# Nanobody substitutions against a DUF1858 domain-containing protein

The target is a bacterial DUF1858 domain-containing protein.

Target sequence: MRPAPCRRGRSCYPMAEKKISGDMVINEVIRQYPWTLPIFHRYEVDSCCGGANTIAFAASMQGLDLDLILAELESAAAGEE

Starting nanobody, numbered sequentially along the chain: EVQLVESGGGLVQAGGSLRLSCAASGFTIRNASVTWYRQAPGKEREWVAAISQGGRINYADSVKGRFTISRDNSKNTVYLQMNSLKPEDTAVYYCNVLDFTNTYRFRSYWGQGTQVTVSS

Predicted starting complex, target first:
Amino acid sequence: MRPAPCRRGRSCYPMAEKKISGDMVINEVIRQYPWTLPIFHRYEVDSCCGGANTIAFAASMQGLDLDLILAELESAAAGEE
Amino acid sequence: EVQLVESGGGLVQAGGSLRLSCAASGFTIRNASVTWYRQAPGKEREWVAAISQGGRINYADSVKGRFTISRDNSKNTVYLQMNSLKPEDTAVYYCNVLDFTNTYRFRSYWGQGTQVTVSS
Repeated sequence: MRPAPCRRGRSCYPMAEKKISGDMVINEVIRQYPWTLPIFHRYEVDSCCGGANTIAFAASMQGLDLDLILAELESAAAGEE
Repeated sequence: EVQLVESGGGLVQAGGSLRLSCAASGFTIRNASVTWYRQAPGKEREWVAAISQGGRINYADSVKGRFTISRDNSKNTVYLQMNSLKPEDTAVYYCNVLDFTNTYRFRSYWGQGTQVTVSS
């Protein structure tokens, strides 16, 4: 069941909002969350394909587990102050 | 010529404080992100604190609450205030700058490093 949209003047129980999705461009993620760069390096997402690719495309090209990478990236992005 | 110079390292007793500086020349730090990394002997380099181009700040869990990163655009410098230092903070500290030339491209620059030694 989809949660109802919030009404003006009412509190909603917060839905977990993802900060990072596979459709995002790698270098845009790094621009917003520079501490994610070591994560991309650890998964060997390299510059020869360019950071202009989406995360999903890079994971597909390299045979990487997209859900695993996104979970790690999201955890890093959620830790910001 | 782009140059990054770290300074402020030294020998300090546990519980002490140091302030590291990363001074940039050849580009403006306002339009860059800066990440402090450290590397202890025999260990992999690890990030400890970062400030994004847009001012987002994050810390590694091991330093959260003890280290504070800040940027002074008038001096084109980023600082790392390190309080409550522990022997495990002993490392060479490096600043890494990502200078975004557009939304999707950046140049990466590293300083030479500054040694921090925390004695018990």

All structures and binding effects here are computed estimates that await experimental confirmation.

## Candidate 1

What happens to binding when the starting nanobody receives R56L, L98D and R105K?

Prediction: It likely drops sharply, and no reliable pose emerges. In the parent, CDR2 Arg56 forms a salt bridge with target Glu80 and lies against Gln32, Tyr33 and Trp35, while CDR3 Leu98 meets target Leu37. Leucine cannot make that salt bridge, and aspartate brings charge to a hydrophobic contact, so either could be responsible. Arg105 only grazes the target.

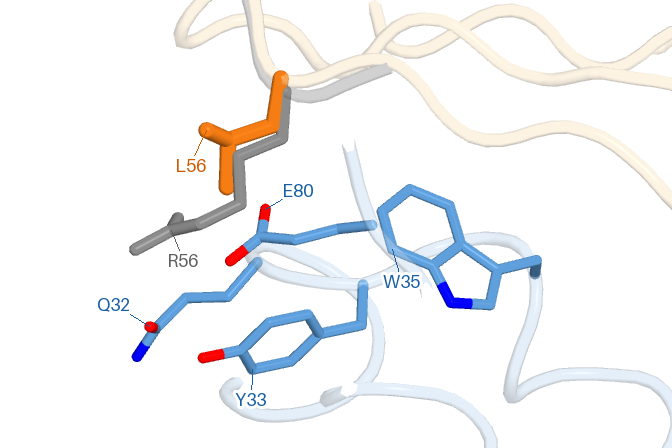
R56L is overlaid on the parent's pose near target Gln32, Tyr33, Trp35 and Glu80, with the old side chain gray, the new one orange and target residues blue. Each close-up shows one of several predicted models, with close polar atoms joined by dashes; the discussion ignores those that don't recur across predictions.

## Candidate 2

Do Y59F and L98D improve complementarity with the target?

Prediction: No, binding worsens greatly, with no dependable pose. Binder Tyr59, which rests on target Glu81, loses only a hydroxyl. Aspartate beside target Leu37 is the harsher change and the likelier cause, though it is not tested alone.

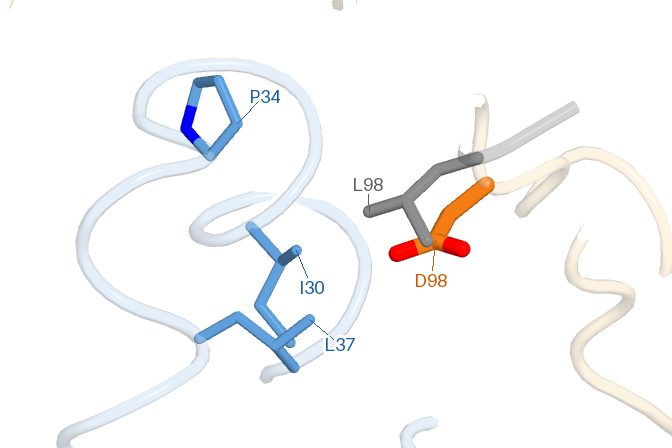
L98D is shown with target Ile30, Pro34 and Leu37.

## Candidate 3

Does binding rise after S52D, L98W and F100W?

Prediction: No, it falls steeply, and the model cannot place the nanobody with confidence. The parent's Ser52 sits against target Pro34, an awkward neighbor for a charge. Tryptophan also enlarges both CDR3 side chains facing target Ile30, Arg31 and Leu37, so crowding is another possibility.

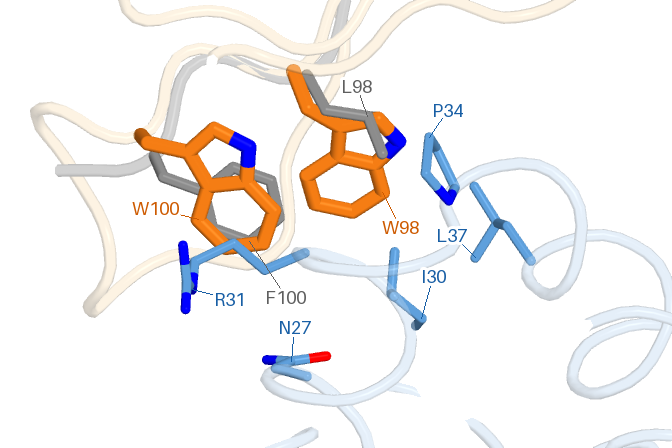
F100W and L98W are overlaid on the parent's pose near target Asn27, Ile30, Arg31, Pro34 and Leu37.

## Candidate 4

Is the S52N, L98R variant worth synthesizing for tighter binding?

Prediction: No, it probably binds far worse, and its pose is uncertain. Binder Ser52 grows beside target Pro34, and a positive charge replaces the leucine touching target Leu37. Both nonpolar surfaces plausibly suit the original residues better. The starting design remains the parent.

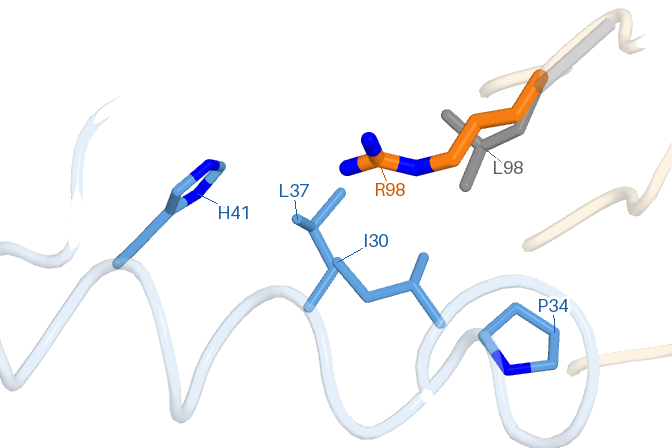
L98R is overlaid on the parent's pose near target Ile30, Pro34, Leu37 and His41.

## Candidate 5

Is the T35V, R105N variant going to bind worse?

Prediction: No, better. In CDR1, Thr35 only brushes target Pro34, whereas valine packs against it. Trading a hydroxyl for a methyl suits the proline ring and may explain the gain, since position 105 stays peripheral. Binder Ser33 adds a hydrogen bond to the target's Arg31 backbone and Ser52 reaches Gln32, although Gln53 loses its packing on Arg31. This candidate becomes the parent.

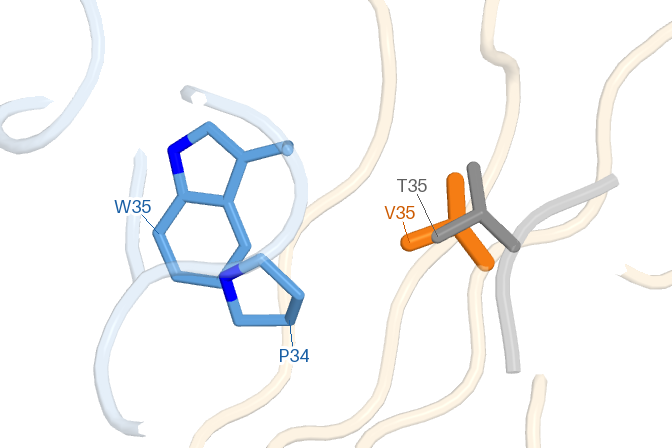
T35V is shown with target Pro34 and Trp35.

## Candidate 6

What happens to binding with S33A, D99Q and N105G?

Prediction: It likely goes down. Binder Ala33 still touches target Pro34 but lacks the hydroxyl that bonded to the Arg31 backbone. Positions 99 and 105 make little contact before or after. CDR2 also loses its hydrogen bonds to target Gln32 and Glu81, which may outweigh new packing by binder Gln53 and Tyr104.

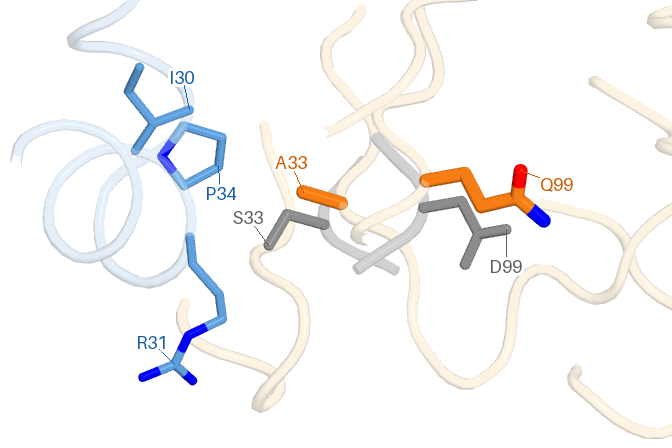
S33A and D99Q are shown with target Ile30, Arg31 and Pro34.

## Candidate 7

Do V35L, I57K and F100W improve complementarity with the target?

Prediction: Yes, binding improves. Binder Leu35 spans target Pro34 and Leu37, and Trp100 adds target Asn27 to the Ile30 and Arg31 contacts of phenylalanine. Lys57 keeps the backbone hydrogen bond to target Glu81. Nearby contacts rearrange: binder Phe106 gains target Ser47, for example, while Ser33 loses its hydrogen bond. The larger hydrophobic side chains probably cover the target more fully, though neither is tested alone. All three substitutions pass into the new parent.

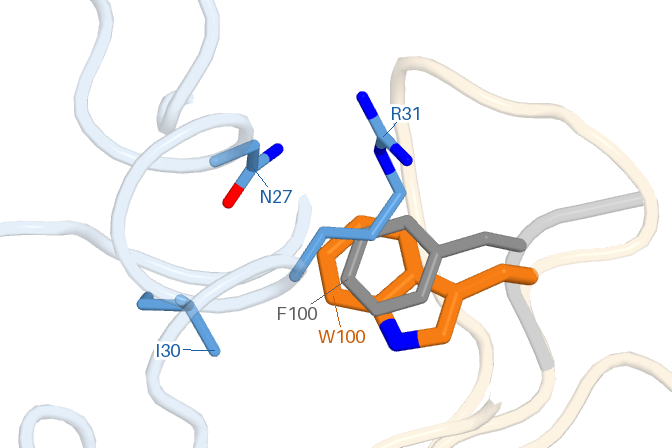
F100W is shown with target Asn27, Ile30 and Arg31.

## Candidate 8

Does binding rise after Q53H and F106M?

Prediction: No, it falls. Binder His53 gains packing and a hydrogen bond with target Arg31, but Met106 keeps none of phenylalanine's contacts with target Asn27, Ile30 and Ser47. Binder Tyr104 also loses its backbone hydrogen bond to Asn27. A rigid ring may hold this part of CDR3 better than a flexible chain.

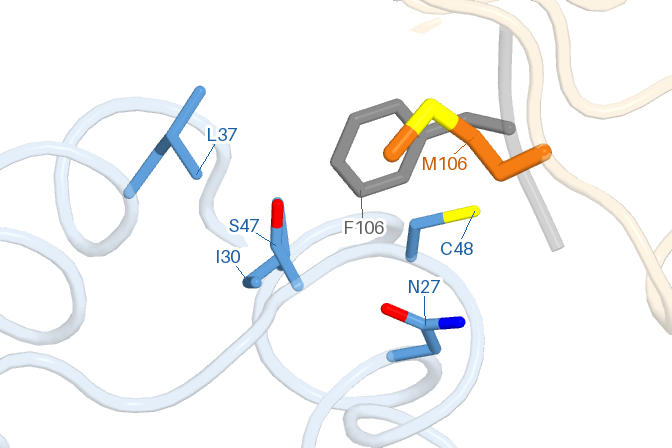
F106M is shown with target Asn27, Ile30, Leu37, Ser47 and Cys48.

## Candidate 9

Is the Y59R, L98W, N105R variant worth making for tighter binding?

Prediction: No, it probably binds worse. Despite its opposite charge, binder Arg59 hardly reaches target Glu81, where tyrosine packed. Trp98 still meets target Leu37, and Arg105 finds no steady partner. Binder Ser33 regains its hydrogen bond, but Tyr104 loses its bond to target Asn27 and Phe106 leaves Ser47, suggesting a disturbed CDR3.

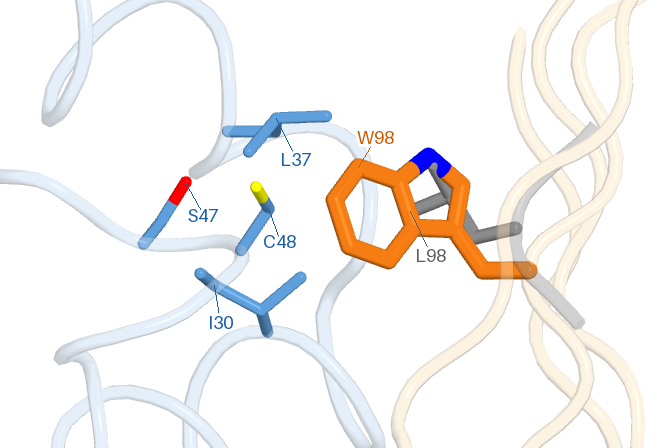
L98W is shown with target Ile30, Leu37, Ser47 and Cys48.

## Candidate 10

Will the L35E, W100N variant bind worse?

Prediction: Yes, much worse, with no convincing pose. Glutamate puts charge where binder Leu35 covered target Pro34 and Leu37, and asparagine removes the broad ring lying across target Asn27, Ile30 and Arg31. Lost hydrophobic packing is the likely cause.

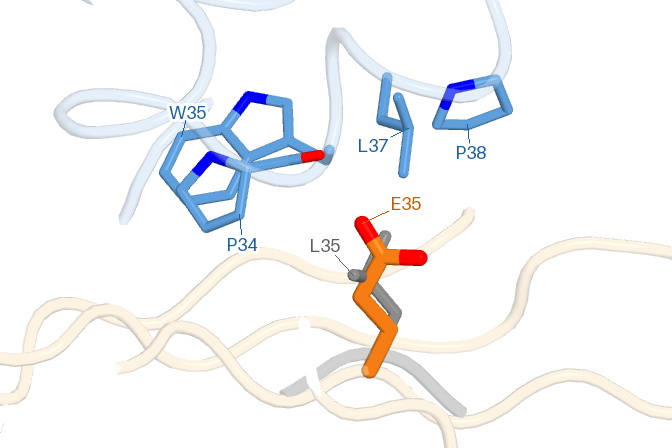
L35E is overlaid on the parent's pose near target Pro34, Trp35, Leu37 and Pro38.

## Candidate 11

What happens to binding with Q53I and W100F?

Prediction: It likely goes down. Binder Ile53 packs more closely on target Arg31, but Phe100 no longer reaches Asn27, and binder Phe106 loses target Ser47. This mirrors candidate 7 and supports the larger ring at position 100, although Ile53 may contribute to the decline.

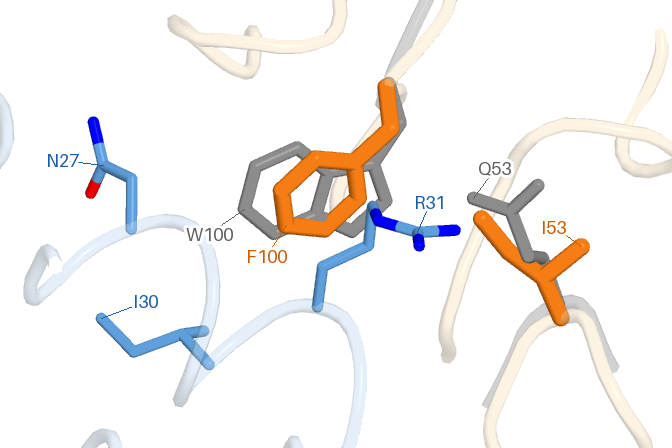
W100F and Q53I are shown with target Asn27, Ile30 and Arg31.

## Candidate 12

Do S52R, L98T and Y104D improve the fit to the target?

Prediction: No, binding worsens severely, and no trustworthy pose is found. Arginine may be too large for binder position 52 beside target Pro34, and threonine offers target Leu37 less nonpolar surface. Binder Tyr104 bonds to target Asn27 through its backbone, so the effect of aspartate there is harder to infer.

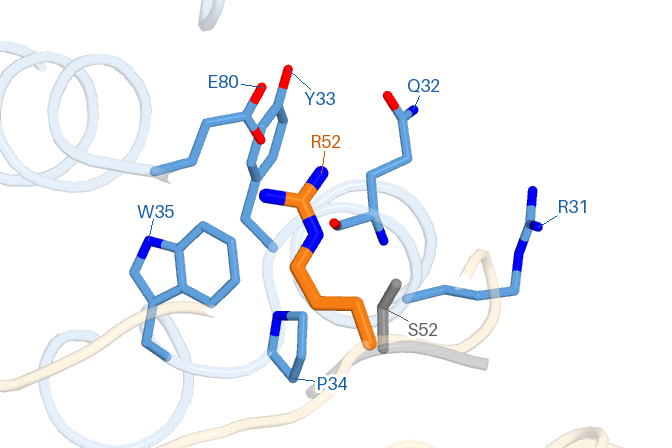
S52R is overlaid on the parent's pose near target Arg31, Gln32, Tyr33, Pro34, Trp35 and Glu80.

## Candidate 13

Does binding rise after N58E and F106M?

Prediction: No, it falls a long way, leaving the pose unresolved. Binder Asn58 lies against target Trp35 and Glu80 and hydrogen-bonds to the Ala76 backbone. Glutamate cannot donate that bond and may repel Glu80. Candidate 8 also carries F106M and declines less, pointing to an added cost from N58E.

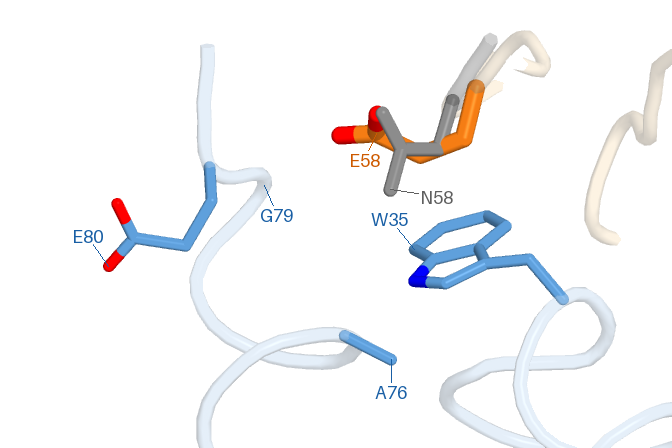
N58E is shown with target Trp35, Ala76, Gly79 and Glu80.

## Candidate 14

Is the A50L, L98S, F106I variant worth synthesizing for tighter binding?

Prediction: No, it probably binds far worse, with no well-defined pose. Binder Ala50 already fits against target Pro34 and Trp35, so leucine may crowd them. Ser98 and Ile106 meanwhile shrink the side chains that cover target Leu37 and Ile30.

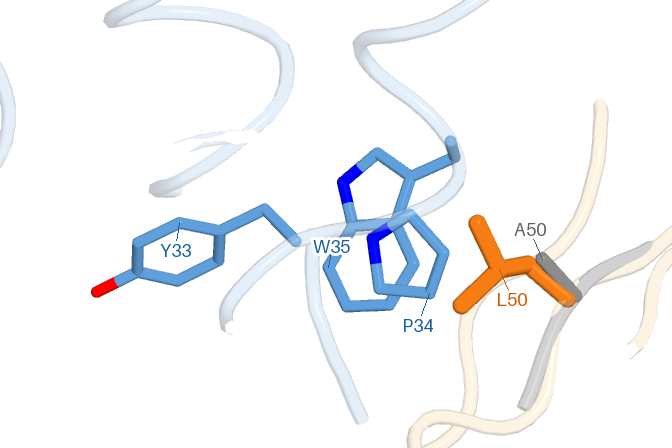
A50L is overlaid on the parent's pose near target Tyr33, Pro34 and Trp35.

## Candidate 15

Is the A50L, K57R, T103D variant going to bind worse?

Prediction: Yes, much worse. Binder Leu50 still touches target Pro34 and Trp35, but the pose shifts. Binder Ser33 and Leu35 leave Pro34, Trp47 leaves Trp35, and Arg57 lacks the backbone bond to target Glu81. New contacts, including a salt bridge from binder Asp103 to target Arg31, do not compensate. The extra bulk at position 50 may push the nanobody out of place.

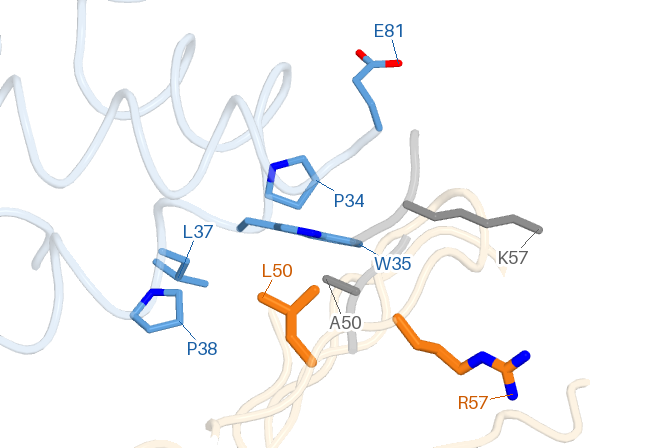
A50L and K57R are shown with target Pro34, Trp35, Leu37, Pro38 and Glu81.

## Candidate 16

What happens to binding with L35P, T103S and N105R?

Prediction: It likely drops sharply. Proline at binder position 35 loses leucine's contacts with target Pro34 and Leu37 and may distort the strand. Ser103 and Arg105 only skim the target, so the proline is the main suspect.

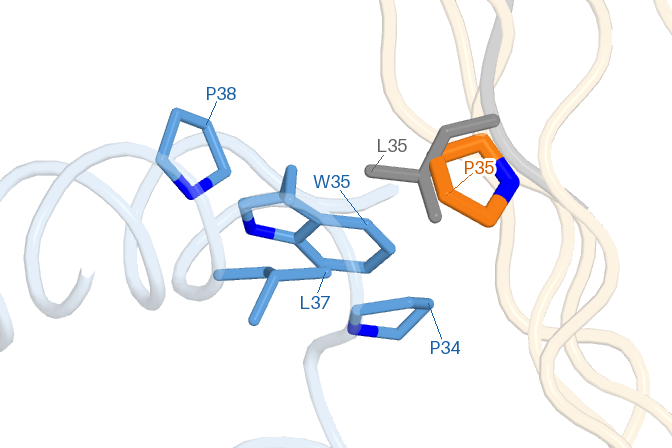
L35P is shown with target Pro34, Trp35, Leu37 and Pro38.

## Candidate 17

Do S33D and N105K improve complementarity with the target?

Prediction: No, binding worsens greatly. Binder Asp33 stays against target Pro34, but Leu35 and Ala50 lose that proline, and Phe106 loses target Asn27. Lys105 remains peripheral. A charge beside Pro34 plausibly disrupts the surrounding packing, at a cost that a new hydrogen bond from binder Tyr104 to target Glu28 cannot offset.

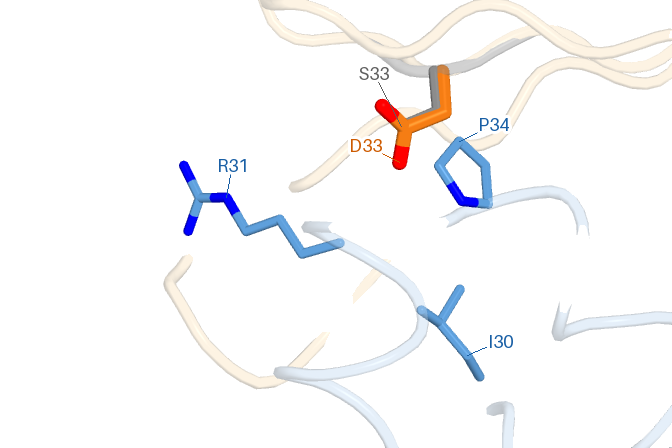
S33D is shown with target Ile30, Arg31 and Pro34.

## Candidate 18

Does binding rise after K57L, L98F and Y104F?

Prediction: No, it falls steeply. Binder Leu57 keeps the backbone bond to target Glu81, and Phe98 still meets target Leu37. However, Phe104 loses the backbone bond to target Asn27, and binder Phe106 loses Ser47. These modest changes do not fully explain so large a drop.

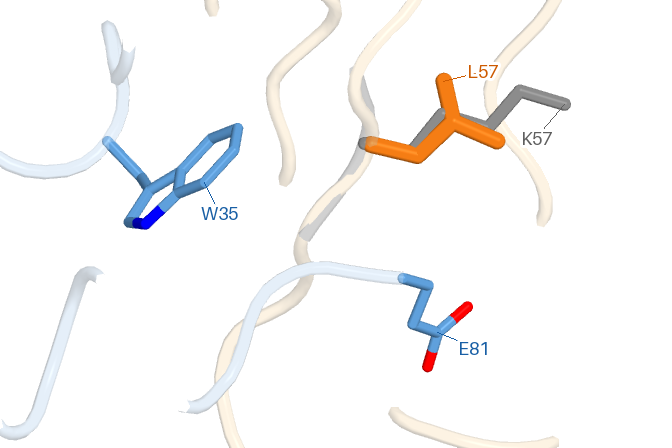
K57L is shown with target Trp35 and Glu81.

## Candidate 19

Is the L35R, Y59H, T103V variant worth making for tighter binding?

Prediction: No, it probably binds far worse, and no reliable pose forms. Arginine at binder position 35 brings bulk and charge to target Pro34 and Leu37, making it the likeliest cause. His59 also shrinks the ring resting on target Glu81, while position 103 had little contact to lose.

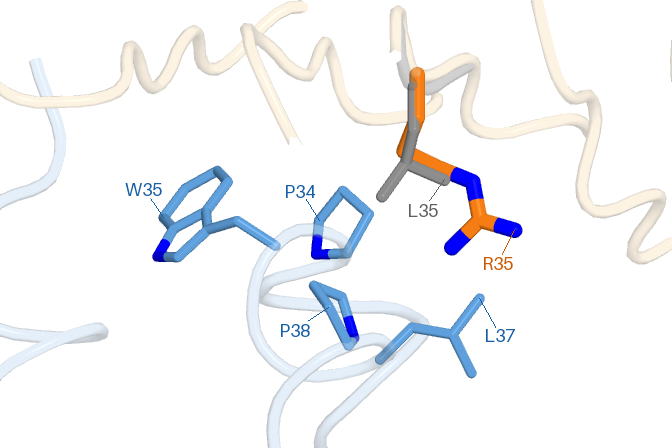
L35R is overlaid on the parent's pose near target Pro34, Trp35, Leu37 and Pro38.

## What the predictions favor

Candidate 7 is the best design overall, differing from the start by T35L, I57K, F100W and R105N. It is predicted to bind better than the starting nanobody, with moderate confidence in its modelled interface.

Final sequence: EVQLVESGGGLVQAGGSLRLSCAASGFTIRNASVLWYRQAPGKEREWVAAISQGGRKNYADSVKGRFTISRDNSKNTVYLQMNSLKPEDTAVYYCNVLDWTNTYNFRSYWGQGTQVTVSS

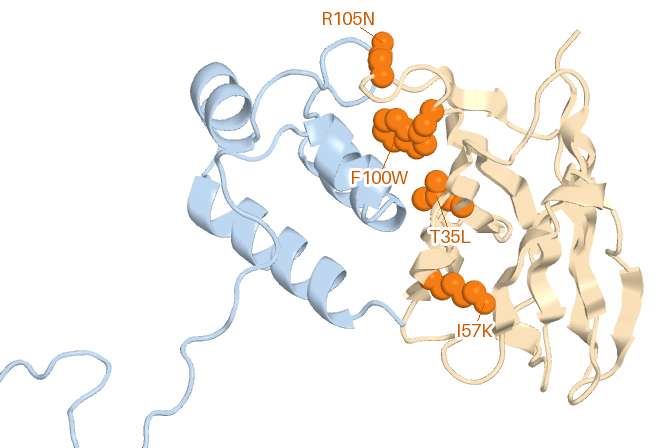
The final complex shows the target in pale blue, the binder in pale orange and the side chains that differ from the start as orange spheres.

Because substitutions come in groups, each positional preference is an inference. The predictions favor close, uncharged packing on target Pro34, Trp35, Leu37 and Pro38. Leucine suits binder positions 35 and 98, alongside framework Trp47 and the small side chains of Ser33, Ala50 and Ser52.

Around target Asn27, Ile30 and Arg31, they favor aromatic CDR3 residues: Trp100, Phe106 and Tyr104, the last bonding through its backbone. At the target's acidic end, they favor keeping binder Arg56 for its salt bridge to Glu80, Asn58 as a hydrogen-bond donor and Tyr59 against Glu81. Position 57 bonds through its backbone, and positions 103 and 105 contribute little directly.

The changes to avoid are charge near target Pro34 and Leu37, extra bulk at binder positions 50 and 52, proline at 35, an acid at 58 and smaller or nonaromatic side chains at 100 and 106. In these models, a new contact at the edge does not make up for disturbing the central packing.